# Editing a nanobody against a BlaI/MecI/CopY family regulator

Target, a BlaI/MecI/CopY family transcriptional regulator from Sphingomonadales, possibly one domain of it: MIHRLPRREREVAEIIYAKGEASADDICRALSDPLSNAAVRSMLQRIAAKGMIRRHKVGRKFLYSAVRPCRLAREAALRRISRDYFDGSLACAARALAEMMHRESTAPGIAAAIPRHDAVGGIARR

Starting nanobody: QVQLVESGGGLVQVGGSLRLSCVVSGSVLEILRMGWYRQAPGKRREMVADIDAYGDADYAGSVKGRFTISRDNAKKTSYLQMNNVKPEDTGVYYCRLIANGVYWGQGTQVTVSS

Computed backbone of the complex, before any changes:
């Protein structure tokens, strides 16, 4: 979806994705070619109208963050990570993630153990 | 801390070739875009080439057909193959990365001699 944007708008969206969220001034500073704040805000309005980003207010500033078309982009990213770092194995990547989650779930105040595929035959609804 | 290290710059004859490399060090998982930019004395920095996470490359018109950008995700490295170089290609070449932030290298000099 992002790769279908016009070139300048792709860079703006990529900067937002990279930072997690960004102000118009953050984007101005991060662009490869300098643009005015007004030009950047005009592009942000167009990208938002296409449903790719959203705006929200924090204090006196507007911040922009990605509206991800989540399933396909997440799946593509996970496949790239698996290819690049886990020898193409989604299973290895899943185990690494599960181990990270297990470490965090052993901290005080974290809810019950993470379900396992084989250990929970009928997936418990919670 | 993310750092970019450019290498491969130097002196090259008109019509010759150079290969530039940019190695990313530090904690990055997803590199969204890697690019090469150049700046000649007294001129603005301009885009030369970039390549996104899907392998789609874009080139400045002045280098299209002569330069090729590529990336190796496992090595966190971008390459710029510069063929048939011209005096106008002289300048400082900078690597740029969009990943968990936007980062620039310190640059490597390319000088094309006649």
């Amino acid at each position: 979806m992002i790769h279908r944007l016009p070139r300048r708008e792709r860079e703006v969206a990529e900067i937002i994705y990279a930072k997690g969220e960004a102000s118009a001034d953050d984007i101005c500073r991060a662009l490869s070619d300098p643009l005015s704040n007004a030009a950047v805000r005009s592009m942000l309005q167009r990208i938002a109208a296409k449903g790719m980003i959203r705006r929200h207010k924090v204090g006196r500033k507007f911040l922009y963050s990605a509206v991800r078309p989540c399933r396909l982009a997440r799946e593509a990213a996970l496949r790239r990570i698996s290819r690049d770092y886990f020898d193409g194995s989604l299973a290895c990547a899943a185990r690494a993630l599960a181990e990270m989650m297990h470490r965090e779930s052993t901290a005080p105040g974290i809810a019950a153990a993470i379900p396992r595929h084989d250990a929970v035959g009928g997936i418990a609804r919670r | 801390q993310v750092q970019l290290v450019e290498s491969g710059g130097g002196l090259v004859q008109v019509g010759g070739s150079l290969r530039l490399s940019c190695v990313v060090s530090g904690s990055v998982l997803e590199i969204l875009r890697m690019g090469w930019y150049r700046q000649a004395p007294g001129k603005r920095r301009e885009m030369v080439a970039d390549i996104d996470a899907y392998g789609d490359a874009d080139y400045a018109g002045s280098v299209k057909g002569r330069f090729t950008i590529s990336r190796d995700n496992a090595k966190k490295t971008s390459y710029l193959q510069m063929n048939n170089v011209k005096p106008e290609d002289t300048g400082v070449y900078y690597c740029r990365l969009i990943a968990n932030g936007v980062y620039w290298g310190q640059g490597t000099q390319v000088t094309v001699s006649s």

The starting site is mostly helical. The binder's L32, in CDR1, rests on target E14, Y17 and A18, while its R33 and R96 form salt bridges with target E14 and E11, respectively. Residues are numbered sequentially along each chain, without an antibody numbering scheme.

All structures and binding effects here are computed, not measured, and may be mistaken. Each step edits the binder and compares the result with the template, the best design so far.

## Step 1: E30T, L32F, R33W

Problem: Is predicted binding preserved, improved or reduced following E30T, L32F and R33W?

Solution: Reduced. No reliable pose emerges for these CDR1 edits. Tryptophan cannot reproduce R33's salt bridge to target E14, a plausible cost, but the neighbouring L32 and the largely idle E30 change too.

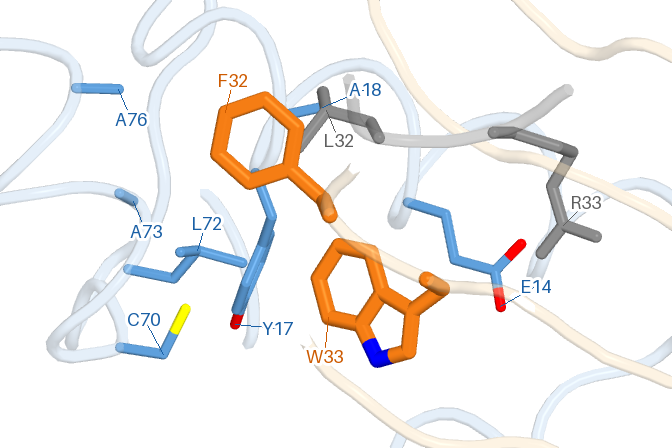
L32F and R33W near target E14, Y17 and A18, with old side chains gray, new ones orange and target residues blue. Throughout, dashed lines are the polar contacts of just the one model drawn; the text goes by what most predictions agree on, which may be fewer bonds.

## Step 2: R96Y

Problem: Is the interaction likely to be reinforced by R96Y?

Solution: No, likely undermined. In CDR3, R96 pairs with target E11, hydrogen-bonds to the target's A30 backbone and lies against its S32. With tyrosine, the placement becomes uncertain, suggesting that a rigid, neutral ring is a poor substitute for a flexible positive side chain here.

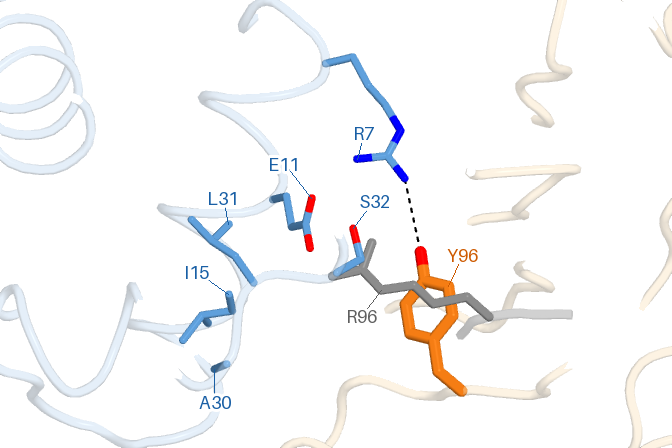
R96Y near target E11, A30 and S32.

## Step 3: V102L

Problem: Should V102L be avoided?

Solution: Not necessarily; it is predicted to be neutral. This CDR3 valine rests on target A30, whereas leucine only grazes target I15, A18, K19 and A30. The pose shifts: binder N100 reaches target L72, but binder R96 and W104 stop packing against target S32. The changes seem to cancel, and the template keeps valine.

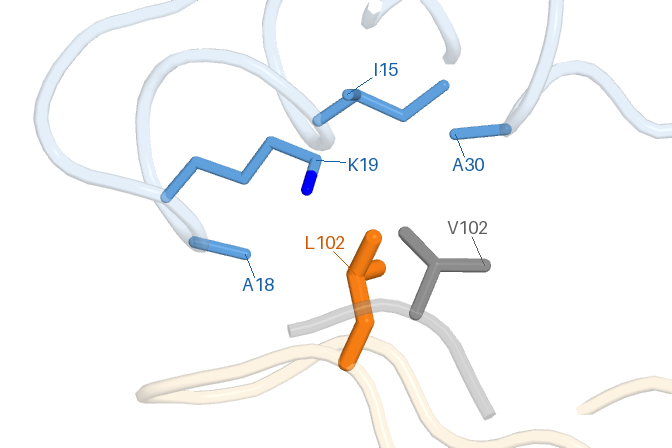
V102L near target I15, A18, K19 and A30.

## Step 4: V28Y, D58I, R96K, I98T

Problem: Do V28Y, D58I, R96K and I98T preserve, improve or reduce predicted binding?

Solution: They reduce it. The model finds no dependable pose. Lysine keeps the charge at 96, but threonine offers less nonpolar surface than I98 lays against target E14, and D58I removes an acid near target R7 and R10. V28 has no steady contact. No single cause is isolated.

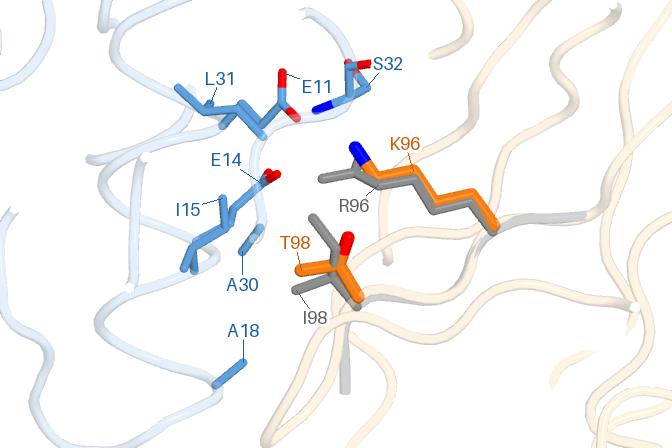
R96K and I98T on the earlier pose, near target E11, E14 and A30.

## Step 5: L29S, I31M, Y54L, N100Y

Problem: Are L29S, I31M, Y54L and N100Y likely to reinforce the interaction?

Solution: No, they likely undermine it. The variant cannot be placed with confidence. Of the original residues, only Y54 in CDR2 packs against the target, at H3, while N100 in CDR3 skims target A18. These sparse contacts do not explain the loss.

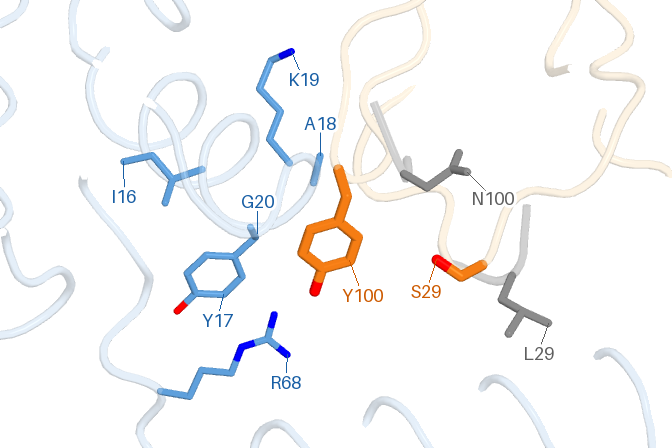
N100Y and L29S on the earlier pose, near target Y17, A18 and K19.

## Step 6: L32D, A99Y, G101M

Problem: Should L32D, A99Y and G101M be avoided?

Solution: As a set, yes; predicted binding drops. No clear pose remains. Aspartate brings negative charge to where leucine packs on target E14, and two small CDR3 residues beside target A18 become bulky. Repulsion or crowding could be responsible.

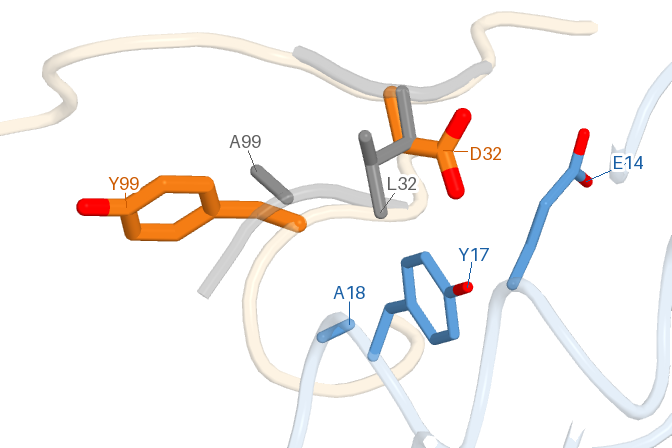
L32D and A99Y on the earlier pose, near target E14, Y17 and A18.

## Step 7: G101Q

Problem: Is predicted binding preserved, improved or reduced following G101Q?

Solution: Reduced. G101 makes only glancing contact with target A18, yet glutamine leaves the pose unresolved. Its long side chain may fit this part of CDR3 poorly.

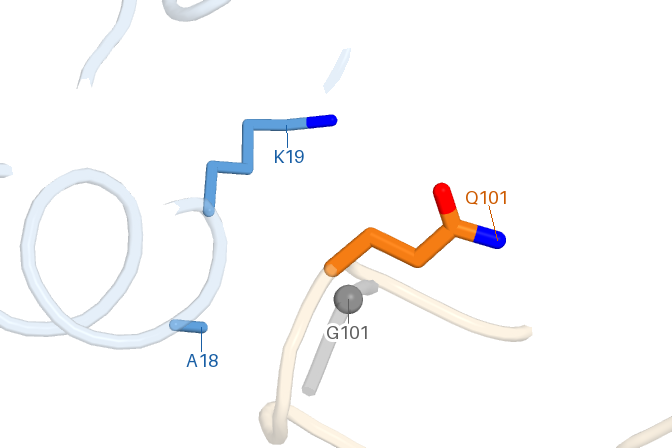
G101Q on the earlier pose, near target A18 and K19.

## Step 8: A99I

Problem: Is the interaction likely to be reinforced by A99I?

Solution: No, likely undermined. A99 also just brushes target A18, and isoleucine yields no trustworthy pose. Together with the tyrosine in step 6, this suggests little room for bulk at 99.

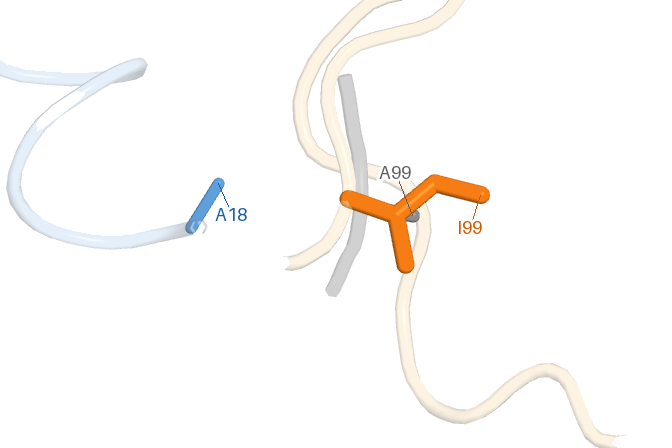
A99I on the earlier pose, near target A18.

## Step 9: L32F

Problem: Should L32F be avoided?

Solution: No, it boosts predicted binding. Phenylalanine keeps leucine's partners, target E14, Y17 and A18, and its broad ring may cover them better. The pose shifts, and binder I98 gains packing on target I15. L32F enters the template. The loss in step 1 therefore probably involves E30T or R33W.

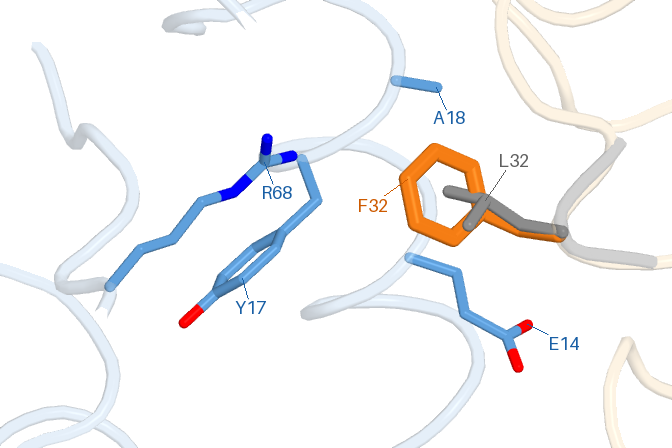
L32F near target E14, Y17 and A18, with the old binder laid onto the new pose.

## Step 10: E30D, F32L, A57I, N100S

Problem: Do E30D, F32L, A57I and N100S preserve, improve or reduce predicted binding?

Solution: They reduce it. Binder D30 gains a salt bridge to target R71 but sits near the like-charged target E75. Leucine at 32 trades target Y17 and A18 for L72, and binder I98 leaves target I15. Positions 57 and 100 touch little either way. Lost packing may outweigh the new charge pair.

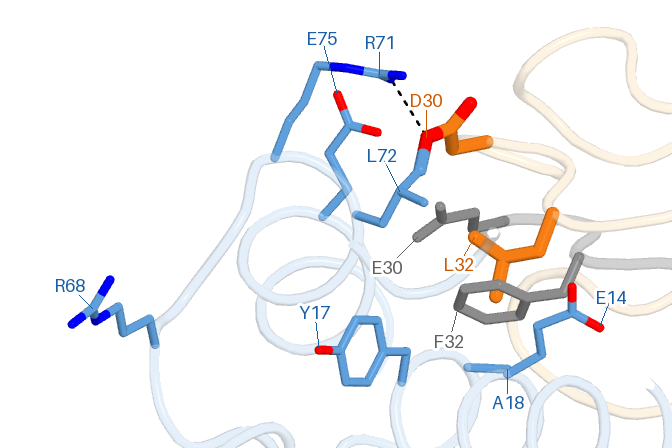
F32L and E30D near target E14, Y17, A18, R71, L72 and E75.

## Step 11: Y54S, I98Q, N100R

Problem: Are Y54S, I98Q and N100R likely to reinforce the interaction?

Solution: No, they likely undermine it severely. No convincing pose is found. Polar residues replace binder Y54, which packs on target H3, and I98, which packs on target E14 and I15. N100R also puts positive charge near target R83. Any of these could contribute.

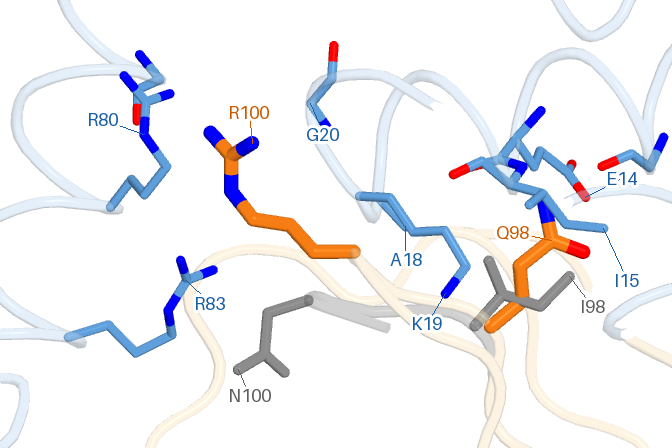
I98Q and N100R on the earlier pose, near target E14, I15, A18 and R83.

## Step 12: A53S, Y54V, G101N

Problem: Should A53S, Y54V and G101N be avoided?

Solution: No, together they boost predicted binding. Asparagine at 101, one carbon shorter than step 7's glutamine, hydrogen-bonds to target K19. In CDR2, valine keeps the packing on target H3, and position 53 still has no steady partner. The new bond is a plausible contributor, though not tested alone. All three edits join the template.

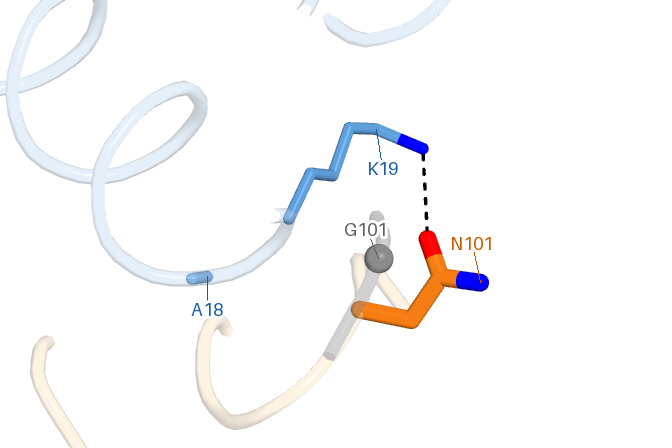
G101N near target A18 and K19.

## Step 13: R33N, D52T, N100W

Problem: Is predicted binding preserved, improved or reduced following R33N, D52T and N100W?

Solution: Greatly reduced. The pose is no longer well defined. As in step 1, the binder gives up R33's salt bridge to target E14, a likely cost. However, D52T also alters a light contact with target H3, R10 and E14, and N100W adds bulk where a backbone hydrogen bond reaches target R83.

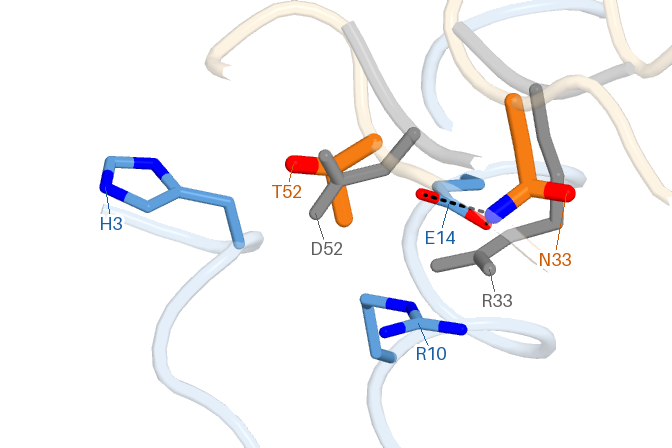
R33N and D52T near target H3, R10 and E14.

## Step 14: F32L

Problem: Is the interaction likely to be reinforced by F32L?

Solution: No, likely undermined. The ring now spans target I2, E14, Y17 and A18; leucine keeps only the last two. Binder I98 loses target I15, and binder Y37 loses a hydrogen bond to target S32. New salt bridges from binder D50 and D58 to target R10 apparently fail to compensate.

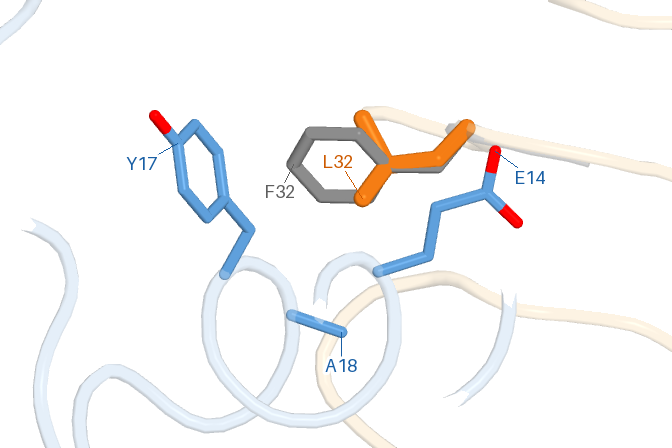
F32L near target E14, Y17 and A18, with the old binder laid onto the new pose.

## Step 15: E30N

Problem: Should E30N be avoided?

Solution: On its own, yes; predicted binding drops sharply. The neutral amide leaves the binder without a reliable placement. Since E30 has no steady partner on the target, the contacts offer no explanation.

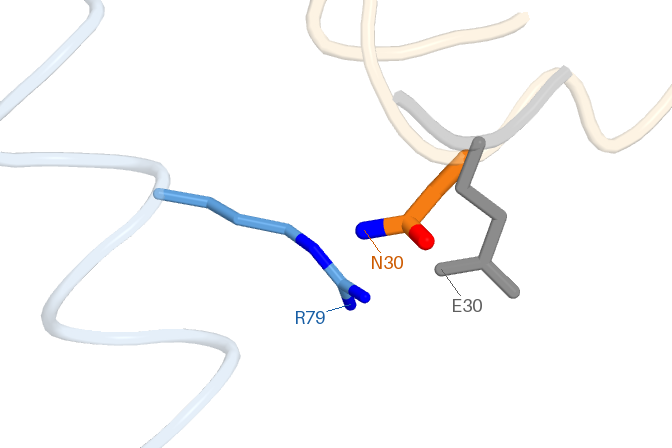
E30N on the earlier pose, near target R79.

## Step 16: L29N, F32Y, N101A

Problem: Do L29N, F32Y and N101A preserve, improve or reduce predicted binding?

Solution: They reduce it greatly. The model cannot settle on a pose. Binder L29, now packed against target R79, turns polar, the ring at 32 gains a hydroxyl, and alanine cannot make N101's bond to target K19. Their separate costs are unknown.

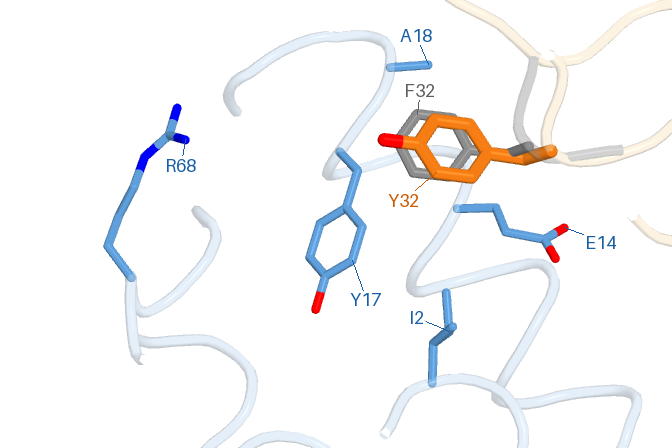
F32Y near target I2, E14, Y17 and A18.

## Step 17: L29D, F32H, D52S, D58N

Problem: Are L29D, F32H, D52S and D58N likely to reinforce the interaction?

Solution: No, they likely weaken it considerably. No dependable pose appears. Two hydrophobic CDR1 contacts become polar, and D58N removes the charge behind a salt bridge to target R7. Both changes may matter more than D52S, where contact is already faint.

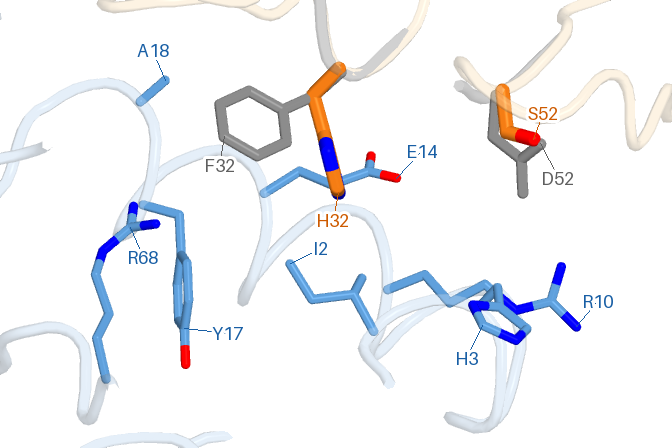
F32H and D52S on the earlier pose, near target H3, R10, E14 and Y17.

## Step 18: E30N, F32L, R96K, N100T

Problem: Should E30N, F32L, R96K and N100T be avoided?

Solution: No, together they boost predicted binding. The pose shifts. Binder N30 hydrogen-bonds to the backbones of target A18 and A76, and binder L32 nestles among target E14, A18, L72 and A76. K96 keeps the salt bridge to target E11 but drops arginine's other contacts. T100 packs on target A18 and K19, replacing a backbone bond to target R83. Elsewhere, binder D50 pairs with target R10, while binder Y37 leaves target S32.

E30N and F32L each lower predicted binding alone on this same template, so their value seems to depend on the combination and its new pose. All four edits are carried forward.

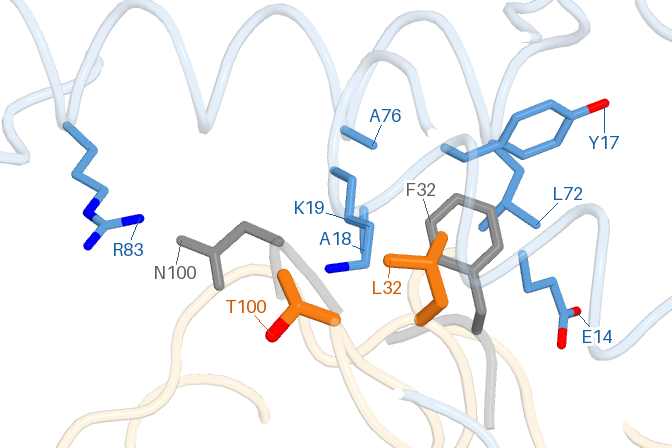
F32L and N100T near target E14, A18, K19, L72 and A76.

## Step 19: L29F, K96N, I98Y

Problem: Is predicted binding preserved, improved or reduced following L29F, K96N and I98Y?

Solution: Greatly reduced. The placement becomes uncertain. K96N removes the charge paired with target E11, echoing step 2. Large rings also replace binder L29, against target R83, and I98, against target E11, so crowding may share the blame.

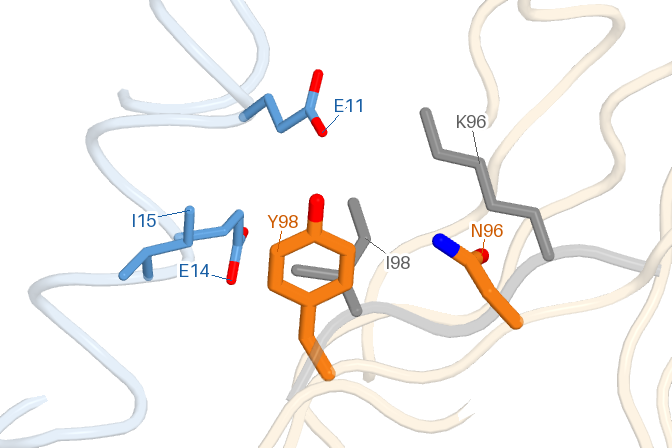
I98Y and K96N near target E11, E14 and I15.

## What this target wants from a binder

The best design overall comes from step 18: QVQLVESGGGLVQVGGSLRLSCVVSGSVLNILRMGWYRQAPGKRREMVADIDSVGDADYAGSVKGRFTISRDNAKKTSYLQMNNVKPEDTGVYYCKLIATNVYWGQGTQVTVSS

It carries E30N, A53S, Y54V, R96K, N100T and G101N, with position 32 back to leucine. Its predicted binding is far better than the start's, although the modelled interface is only moderately certain.

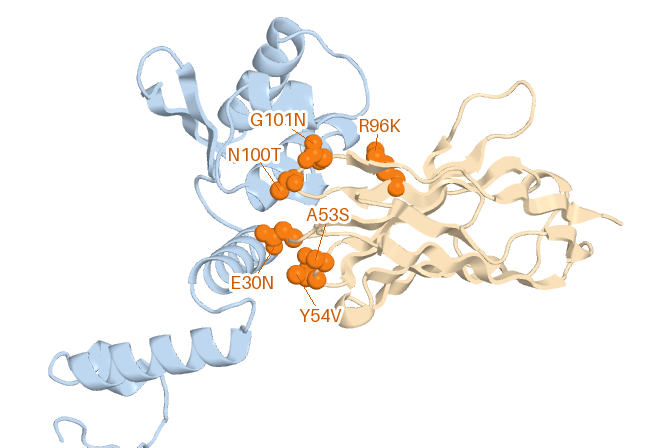
The final complex, with the target pale blue, the binder pale orange and side chains that differ from the start as orange spheres.

The predictions favor complementary charges along the target's R10, E11 and E14. In the binder, that means arginine or lysine at 96 facing E11, arginine at 33 facing E14, and aspartates at 50 and 58 facing R10.

They also favor hydrophobic packing from binder L29, I98, V102 and position 32, where phenylalanine suits the earlier pose and leucine the final one. Around target A18, compact polar side chains fit the final arrangement: binder N30 for hydrogen bonds and T100 for packing.

The predictions argue against neutralizing binder position 96, enlarging A99 or placing a long side chain at 101. Replacing R33 or I98, or making position 32 polar, also fares poorly, though only ever alongside other edits. Finally, N30 and L32 are favored as part of a set, so they are best kept together with K96 and T100.